A lone arginine stood among the histidines, asparagines and hydrophobic side chains of this site on a DUF424 family protein from a Candidatus Woesearchaeota archaeon. Every structure and outcome I'll describe was predicted, and none was measured.

Here is the target: MIFVKEHIHNNRKLLAICDGNLIGKIFEEGDKILNVSKNFYHGEPMFEKDILKLIEDNILLNIVGDESIKFALKNELIDKKGIIRIKNIPHAMLL

And the starting 83-residue minibinder: PKDLAEYFDKLTPFVKAVGFQFDMPEIIKKAKKLIDKGDERSVDVALEFLEAVLNSDMPLSKKERKEIESAYKKAKELKKALQ

The two are predicted to dock like this:
């Protein structure tokens, strides 16, 4: 299940989009840390069609997890070239 | 973002408020490039971002923290020299 948390600061909106099973976990690989912090990612569970209703021009995205990344790629929200992996968990941003 | 300064300007408010998940080796590399530009805006933007990271609860490896602190000290020295 995908979780979405909306953050609004300085008139900019950011959606933190994350696979629910990852929330609260920390993954480390080499010099990289993936912190799936509750404060940033623990929003509300949301179906893909409802997530799309939140997407607007100039929105910022921060996306973690296989389900969430697959959703974002399917809807052309991110470029696959921007995906990094830590312990095989994908992370990408739209800025 | 059109340049590195805009890139960090977009991120800093969120780092201050709630933290942020980054590819930390890549973000440190970008911050160092911004500092190396050496103009006042670039140095000011880099300082604000690095300070936000250091003041946050973000987990940092020992290497990452050392690099961020080193970059922060360099940026502060450059800002003082520009005044």
């Amino acid at each position: 299940m995908i979780f979405v948390k909306e953050h609004i600061h300085n008139n900019r909106k950011l959606l933190a989009i994350c696979d629910g099973n990852l929330i609260g976990k920390i993954f480390e690989e080499g010099d990289k840390i993936l912190n799936v912090s509750k404060n940033f990612y623990h929003g509300e569970p949301m179906f893909e069609k409802d997530i799309l209703k939140l997407i607007e021009d100039n929105i910022l995205l921060n996306i973690v997890g296989d389900e969430s990344i697959k959703f974002a790629l399917k809807n052309e929200l991110i470029d696959k070239k921007g995906i990094i992996r830590i312990k095989n968990i994908p992370h990408a941003m739209l800025l | 973002p059109k340049d590195l300064a805009e890139y960090f300007d977009k991120l800093t408010p969120f780092v201050k408020a709630v933290g942020f998940q980054f590819d930390m080796p890549e973000i440190i590399k970008k911050a160092k490039k911004l500092i190396d530009k050496g103009d006042e805006r670039s140095v000011d933007v880099a300082l604000e971002f690095l300070e936000a990271v250091l003041n946050s609860d973000m987990p940092l490896s020992k290497k990452e923290r050392k690099e961020i602190e080193s970059a922060y000290k360099k940026a502060k020295e450059l800002k003082k020299a520009l005044q």

Each variant was compared with the parent sequence, the best binder up to that point.

## V18G

We began in the loop after the binder's first helix, where V18 rested against target H7 and F40. With V18G, predicted affinity increased. Glycine only grazed target S37 and F40, but the binder shifted, and its D9 formed a salt bridge with target R12. A more flexible loop perhaps allowed this reseating. V18G was kept.

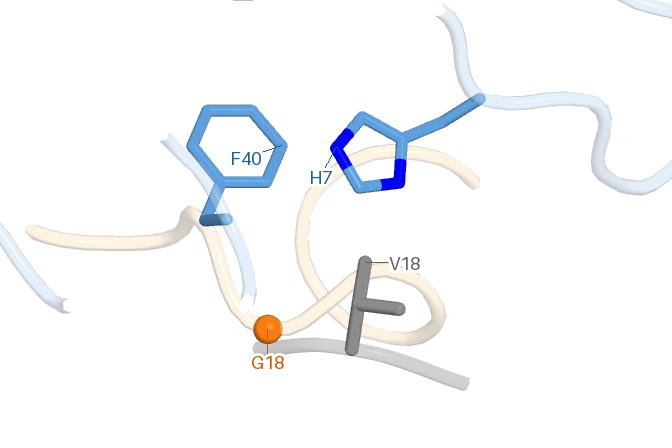
V18G near target H7 and F40, with the old side chain gray, the new orange and target residues blue. The close-ups each come from a single predicted structure, whose polar contacts are dashed; only those that persist from model to model count as bonds in the text.

## K10S/G19R

Binder K10 lay against target L60 and L95, while G19's backbone hydrogen-bonded to target N62. K10S/G19R was expected to hurt badly. No reliable pose emerged, so lost lysine packing and a crowded loop both remained possible causes.

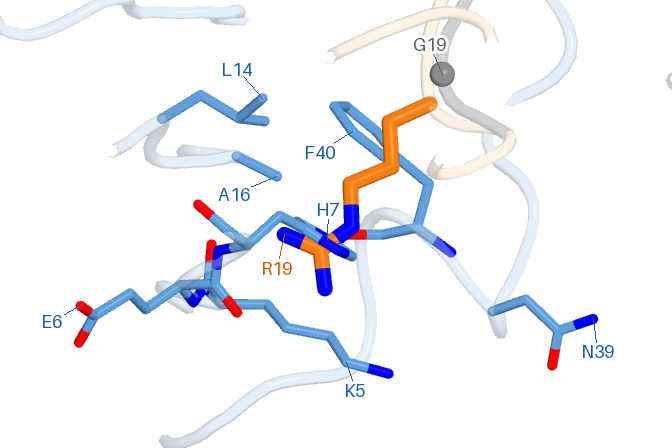
G19R, overlaid on the parent's pose, near target H7, L14 and F40.

## F14N/P59I

In the binder's first helix, F14 nestled among target L14, F40, L60, L61, N62, M93 and L95; the loop residue P59 had no lasting contact. Computed binding went down sharply with F14N/P59I, leaving no convincing pose. I would suspect the small, polar asparagine in that greasy patch, though the mutations weren't separated.

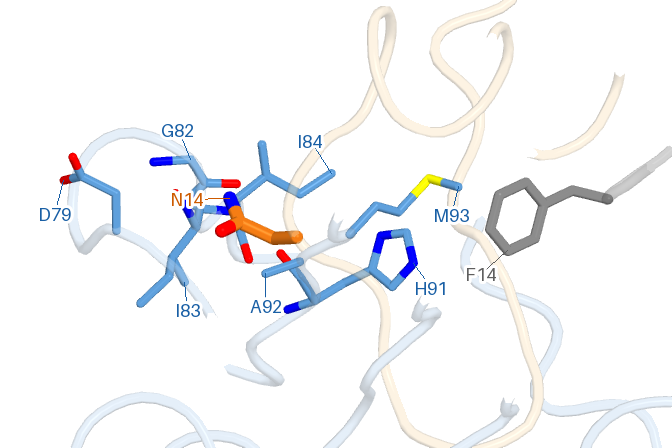
F14N, overlaid on the parent's pose, near target I84, H91 and M93.

## F14Y/A17L

F14Y/A17L changed that same phenylalanine and binder A17, which sat against target H7 and F40. The pair was predicted to be very damaging. Tyrosine hydrogen-bonded to target N62 but lost F40, L60, L61 and L95, while leucine added H9. Either larger side chain might have disturbed the fit.

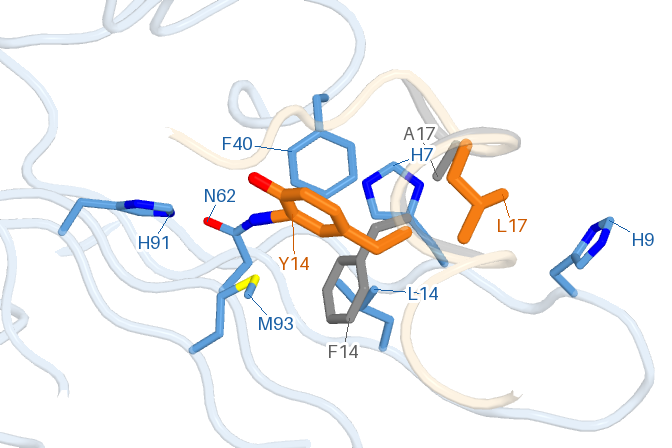
F14Y/A17L among target H7, H9, L14, F40, N62 and M93.

## P13G/F22V

Binder P13, in the first helix, touched target R12 and L60, and F22, in the loop, touched target M93. Predicted affinity decreased with P13G/F22V. Valine still reached M93, but glycine merely brushed target H9 and L14. Shrinking either side chain could have cost useful packing.

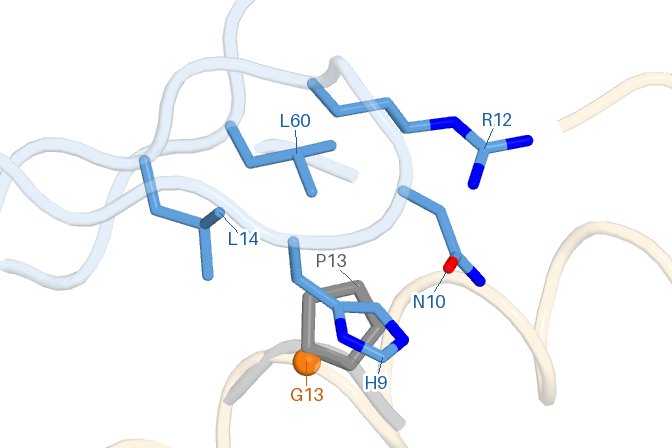
P13G near target H9, R12, L14 and L60.

## F14Y

Next came F14Y alone, at the binder ring tucked between target L14, L60 and M93. Computed binding went down steeply, and no dependable pose was found. One added hydroxyl sufficed, suggesting that this largely nonpolar pocket had little room for a polar group.

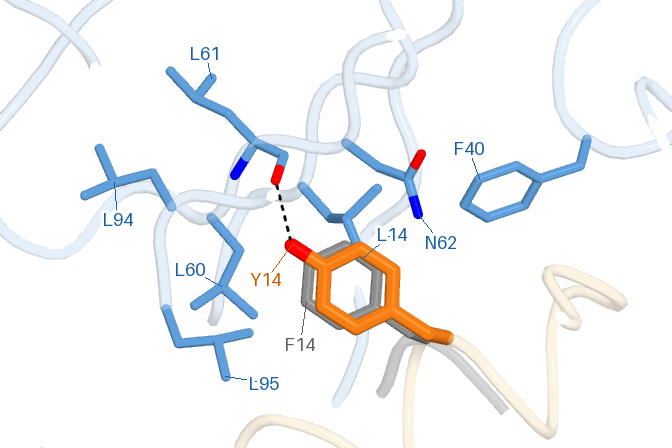
F14Y beside target L14, F40, L60, N62 and L95.

## P13V

P13V replaced the binder proline that leaned on target R12 and L60. This was predicted to be highly advantageous. Valine held both contacts and added target H9 and L14. Its branched, nonpolar side chain probably filled the space better, and removing proline may have steadied the helix. P13V joined the parent sequence.

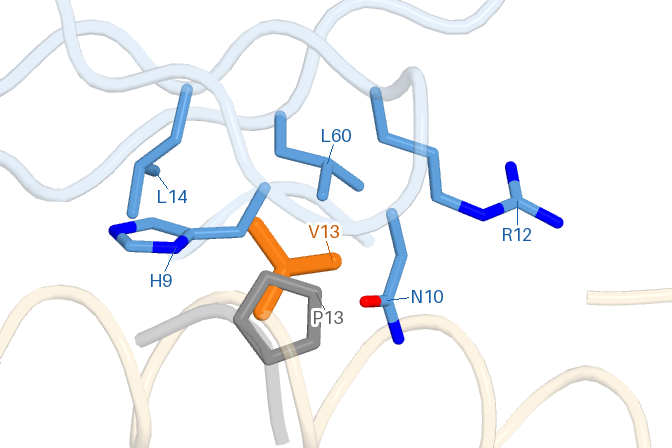
P13V against target H9, R12, L14 and L60.

## E40L

Binder E40, in the third helix, had no regular partner on the target. E40L was predicted to be tolerated, with essentially no change. Leucine found no partner either, which likely explained the indifference. The parent sequence stayed.

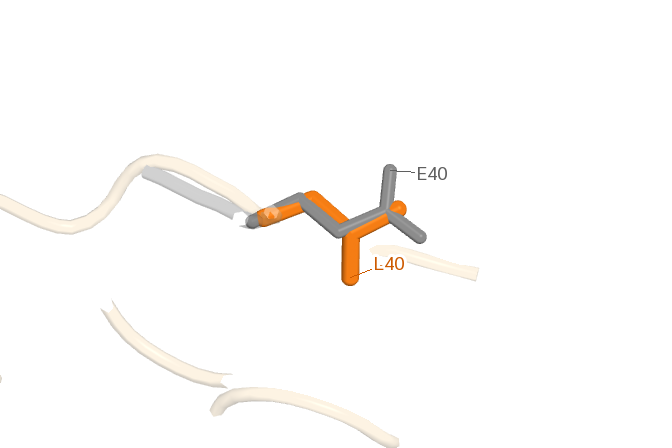
E40L, with no target residue close enough to draw.

## A17E/G19E

A17E/G19E put acids at binder A17, against target H7 and F40, and G19, which skimmed target F40 and N62. Predicted affinity decreased greatly. E17 hydrogen-bonded to target H7, and E19 to S37, while both touched F40. Partly burying charge beside that ring may have cost more than the bonds repaid.

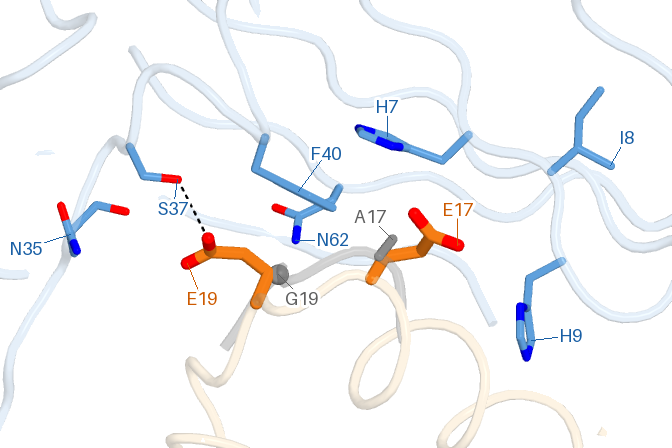
A17E/G19E near target H7, S37 and F40.

## V13I/F22Y

Binder V13 touched target H9, R12, L14 and L60, and F22 touched M93. V13I/F22Y was expected to hurt considerably. Isoleucine kept the same partners and tyrosine added target I84 and H91, but binder D9 and K16 lost their bonds to target R12 and N10. Extra bulk at either position might have nudged the helix.

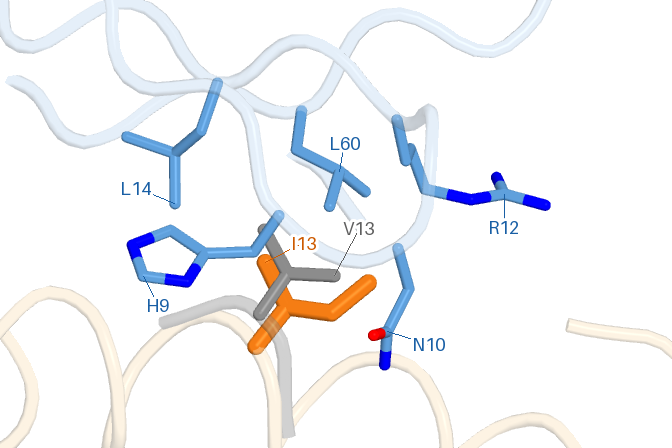
V13I among target H9, R12, L14 and L60.

## G19M

G19M enlarged the binder glycine that lightly touched target F40 and N62. Computed binding stayed about level. Methionine settled onto target F40 and M93, but binder F22 lost M93, so this may simply have traded one contact for another. The parent sequence kept its glycine.

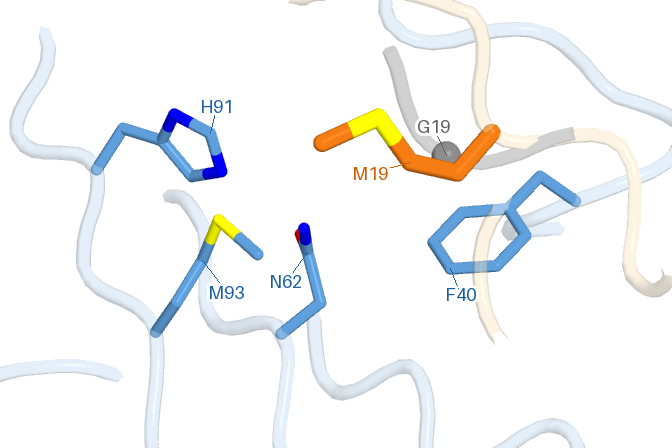
G19M near target F40, N62 and M93.

## Q21N/V45A

In the binder's loop, Q21 touched target L34 and H91 and hydrogen-bonded to the backbone of N35; V45, in the third helix, had no consistent target contact. Q21N/V45A was expected to help. Asparagine kept L34 and the backbone bond, and added a hydrogen bond to target Y41, perhaps because its shorter amide was better placed. A45 stayed off the interface. Both mutations were carried forward.

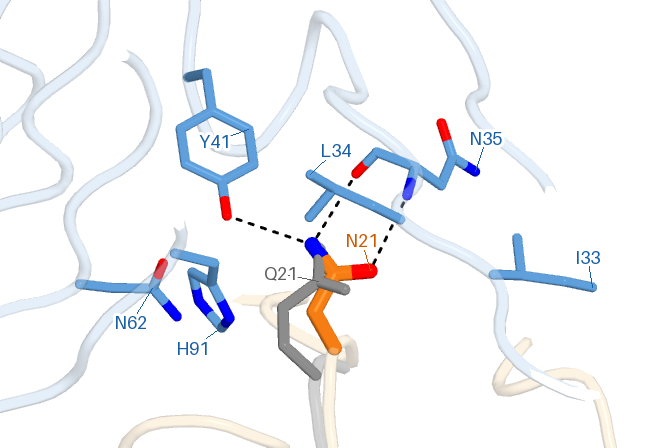
Q21N near target L34, N35, Y41 and H91.

## N21D

N21D put a charge on the binder residue that linked target L34, N35 and Y41. Computed binding went down. Aspartate gave up all three for packing and a hydrogen bond with target H91. Lacking the amide's hydrogen-bond donor, it presumably couldn't maintain the earlier arrangement.

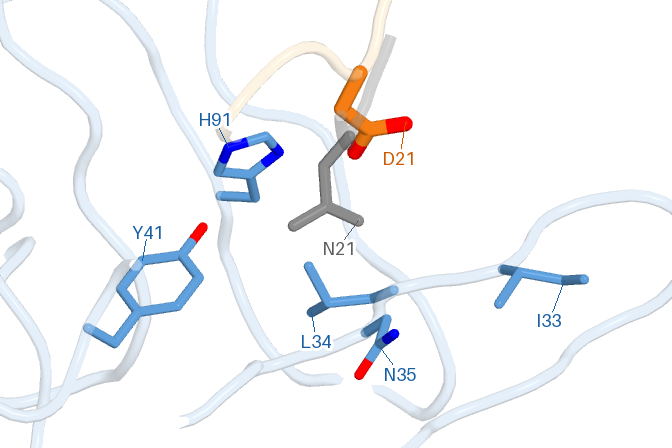
N21D near target L34, N35, Y41 and H91.

## F22H

F22H swapped the binder ring resting on target M93, and was predicted to be damaging. Histidine still touched M93, but neighboring binder N21 lost target L34 and its bond to N35. A smaller, more polar ring may have anchored the loop less firmly.

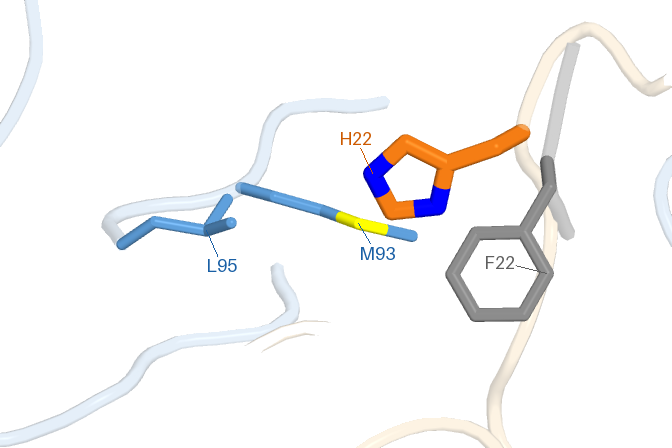
F22H beside target M93 and L95.

## N21Q

N21Q restored glutamine where the binder's asparagine bonded to target N35 and Y41, leaving A45 in place. Predicted affinity decreased. Glutamine only glanced off target I33, L34, N35, Y41 and H91, apparently too long to bond well there. That pointed to asparagine as the source of the gain from Q21N/V45A.

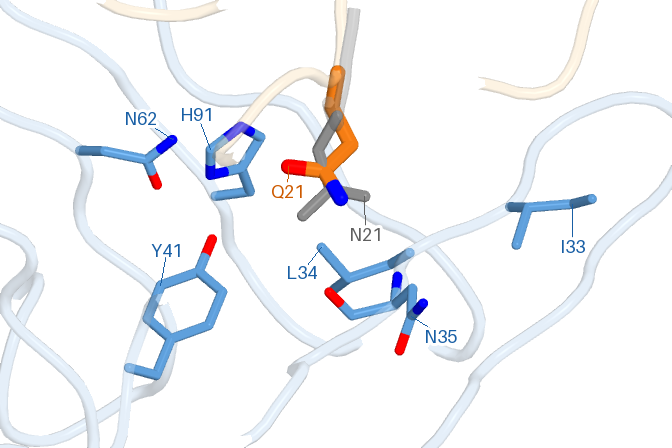
N21Q near target I33, L34, N35, Y41 and H91.

## A17Q

A17Q lengthened the binder alanine facing target H7 and F40. Computed binding went down a long way. Glutamine kept both contacts and hydrogen-bonded to H7, but binder K16 and E48 lost their hydrogen bonds to target N10. Since the leucine and glutamate variants also fared poorly, size was a likelier problem than charge.

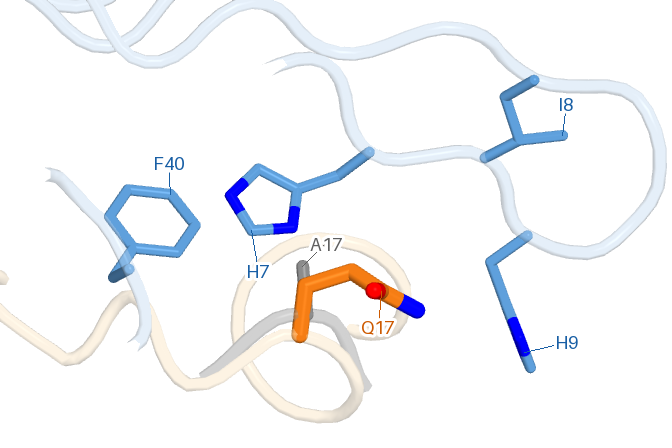
A17Q beside target H7, H9 and F40.

The best design overall carried P13V/V18G/Q21N/V45A. It had a confidently modelled interface and far higher predicted affinity than the starting binder.

Its sequence was: PKDLAEYFDKLTVFVKAGGFNFDMPEIIKKAKKLIDKGDERSVDAALEFLEAVLNSDMPLSKKERKEIESAYKKAKELKKALQ

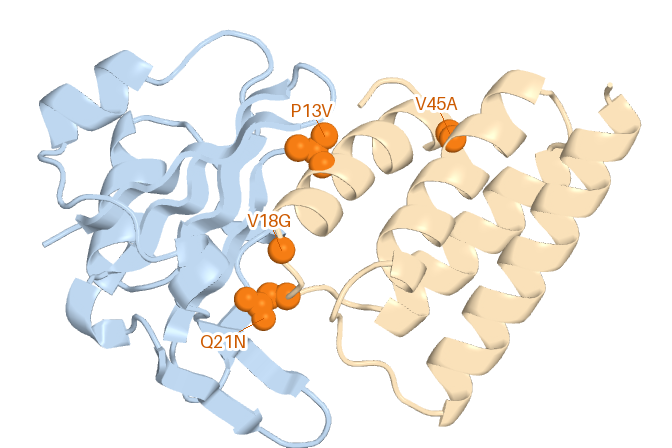
The final complex, target pale blue and binder pale orange, with side chains that differ from the start as orange spheres.

So what did this target want? The predictions favored a nonpolar core on the binder's first helix: phenylalanine at 14 among target L14, L60 and M93, valine at 13 against R12, L14 and L60, and a small alanine at 17 facing H7 and F40. In the binder's loop, they favored glycine at 18, asparagine at 21 to bond with target N35 and Y41, and phenylalanine at 22 on M93. Around these, binder K16 and E48 hydrogen-bonded to target N10, while Y7, K10 and L11 covered target L95.

The predictions argued against a hydroxyl on binder ring 14, extra bulk at 17, an acid or longer amide at 21, and histidine at 22. Methionine was tolerated at 19, where charged residues appeared only in unfavorable pairs. Above all, a new hydrogen bond did not reliably raise computed binding when the side chain making it disturbed the surrounding fit.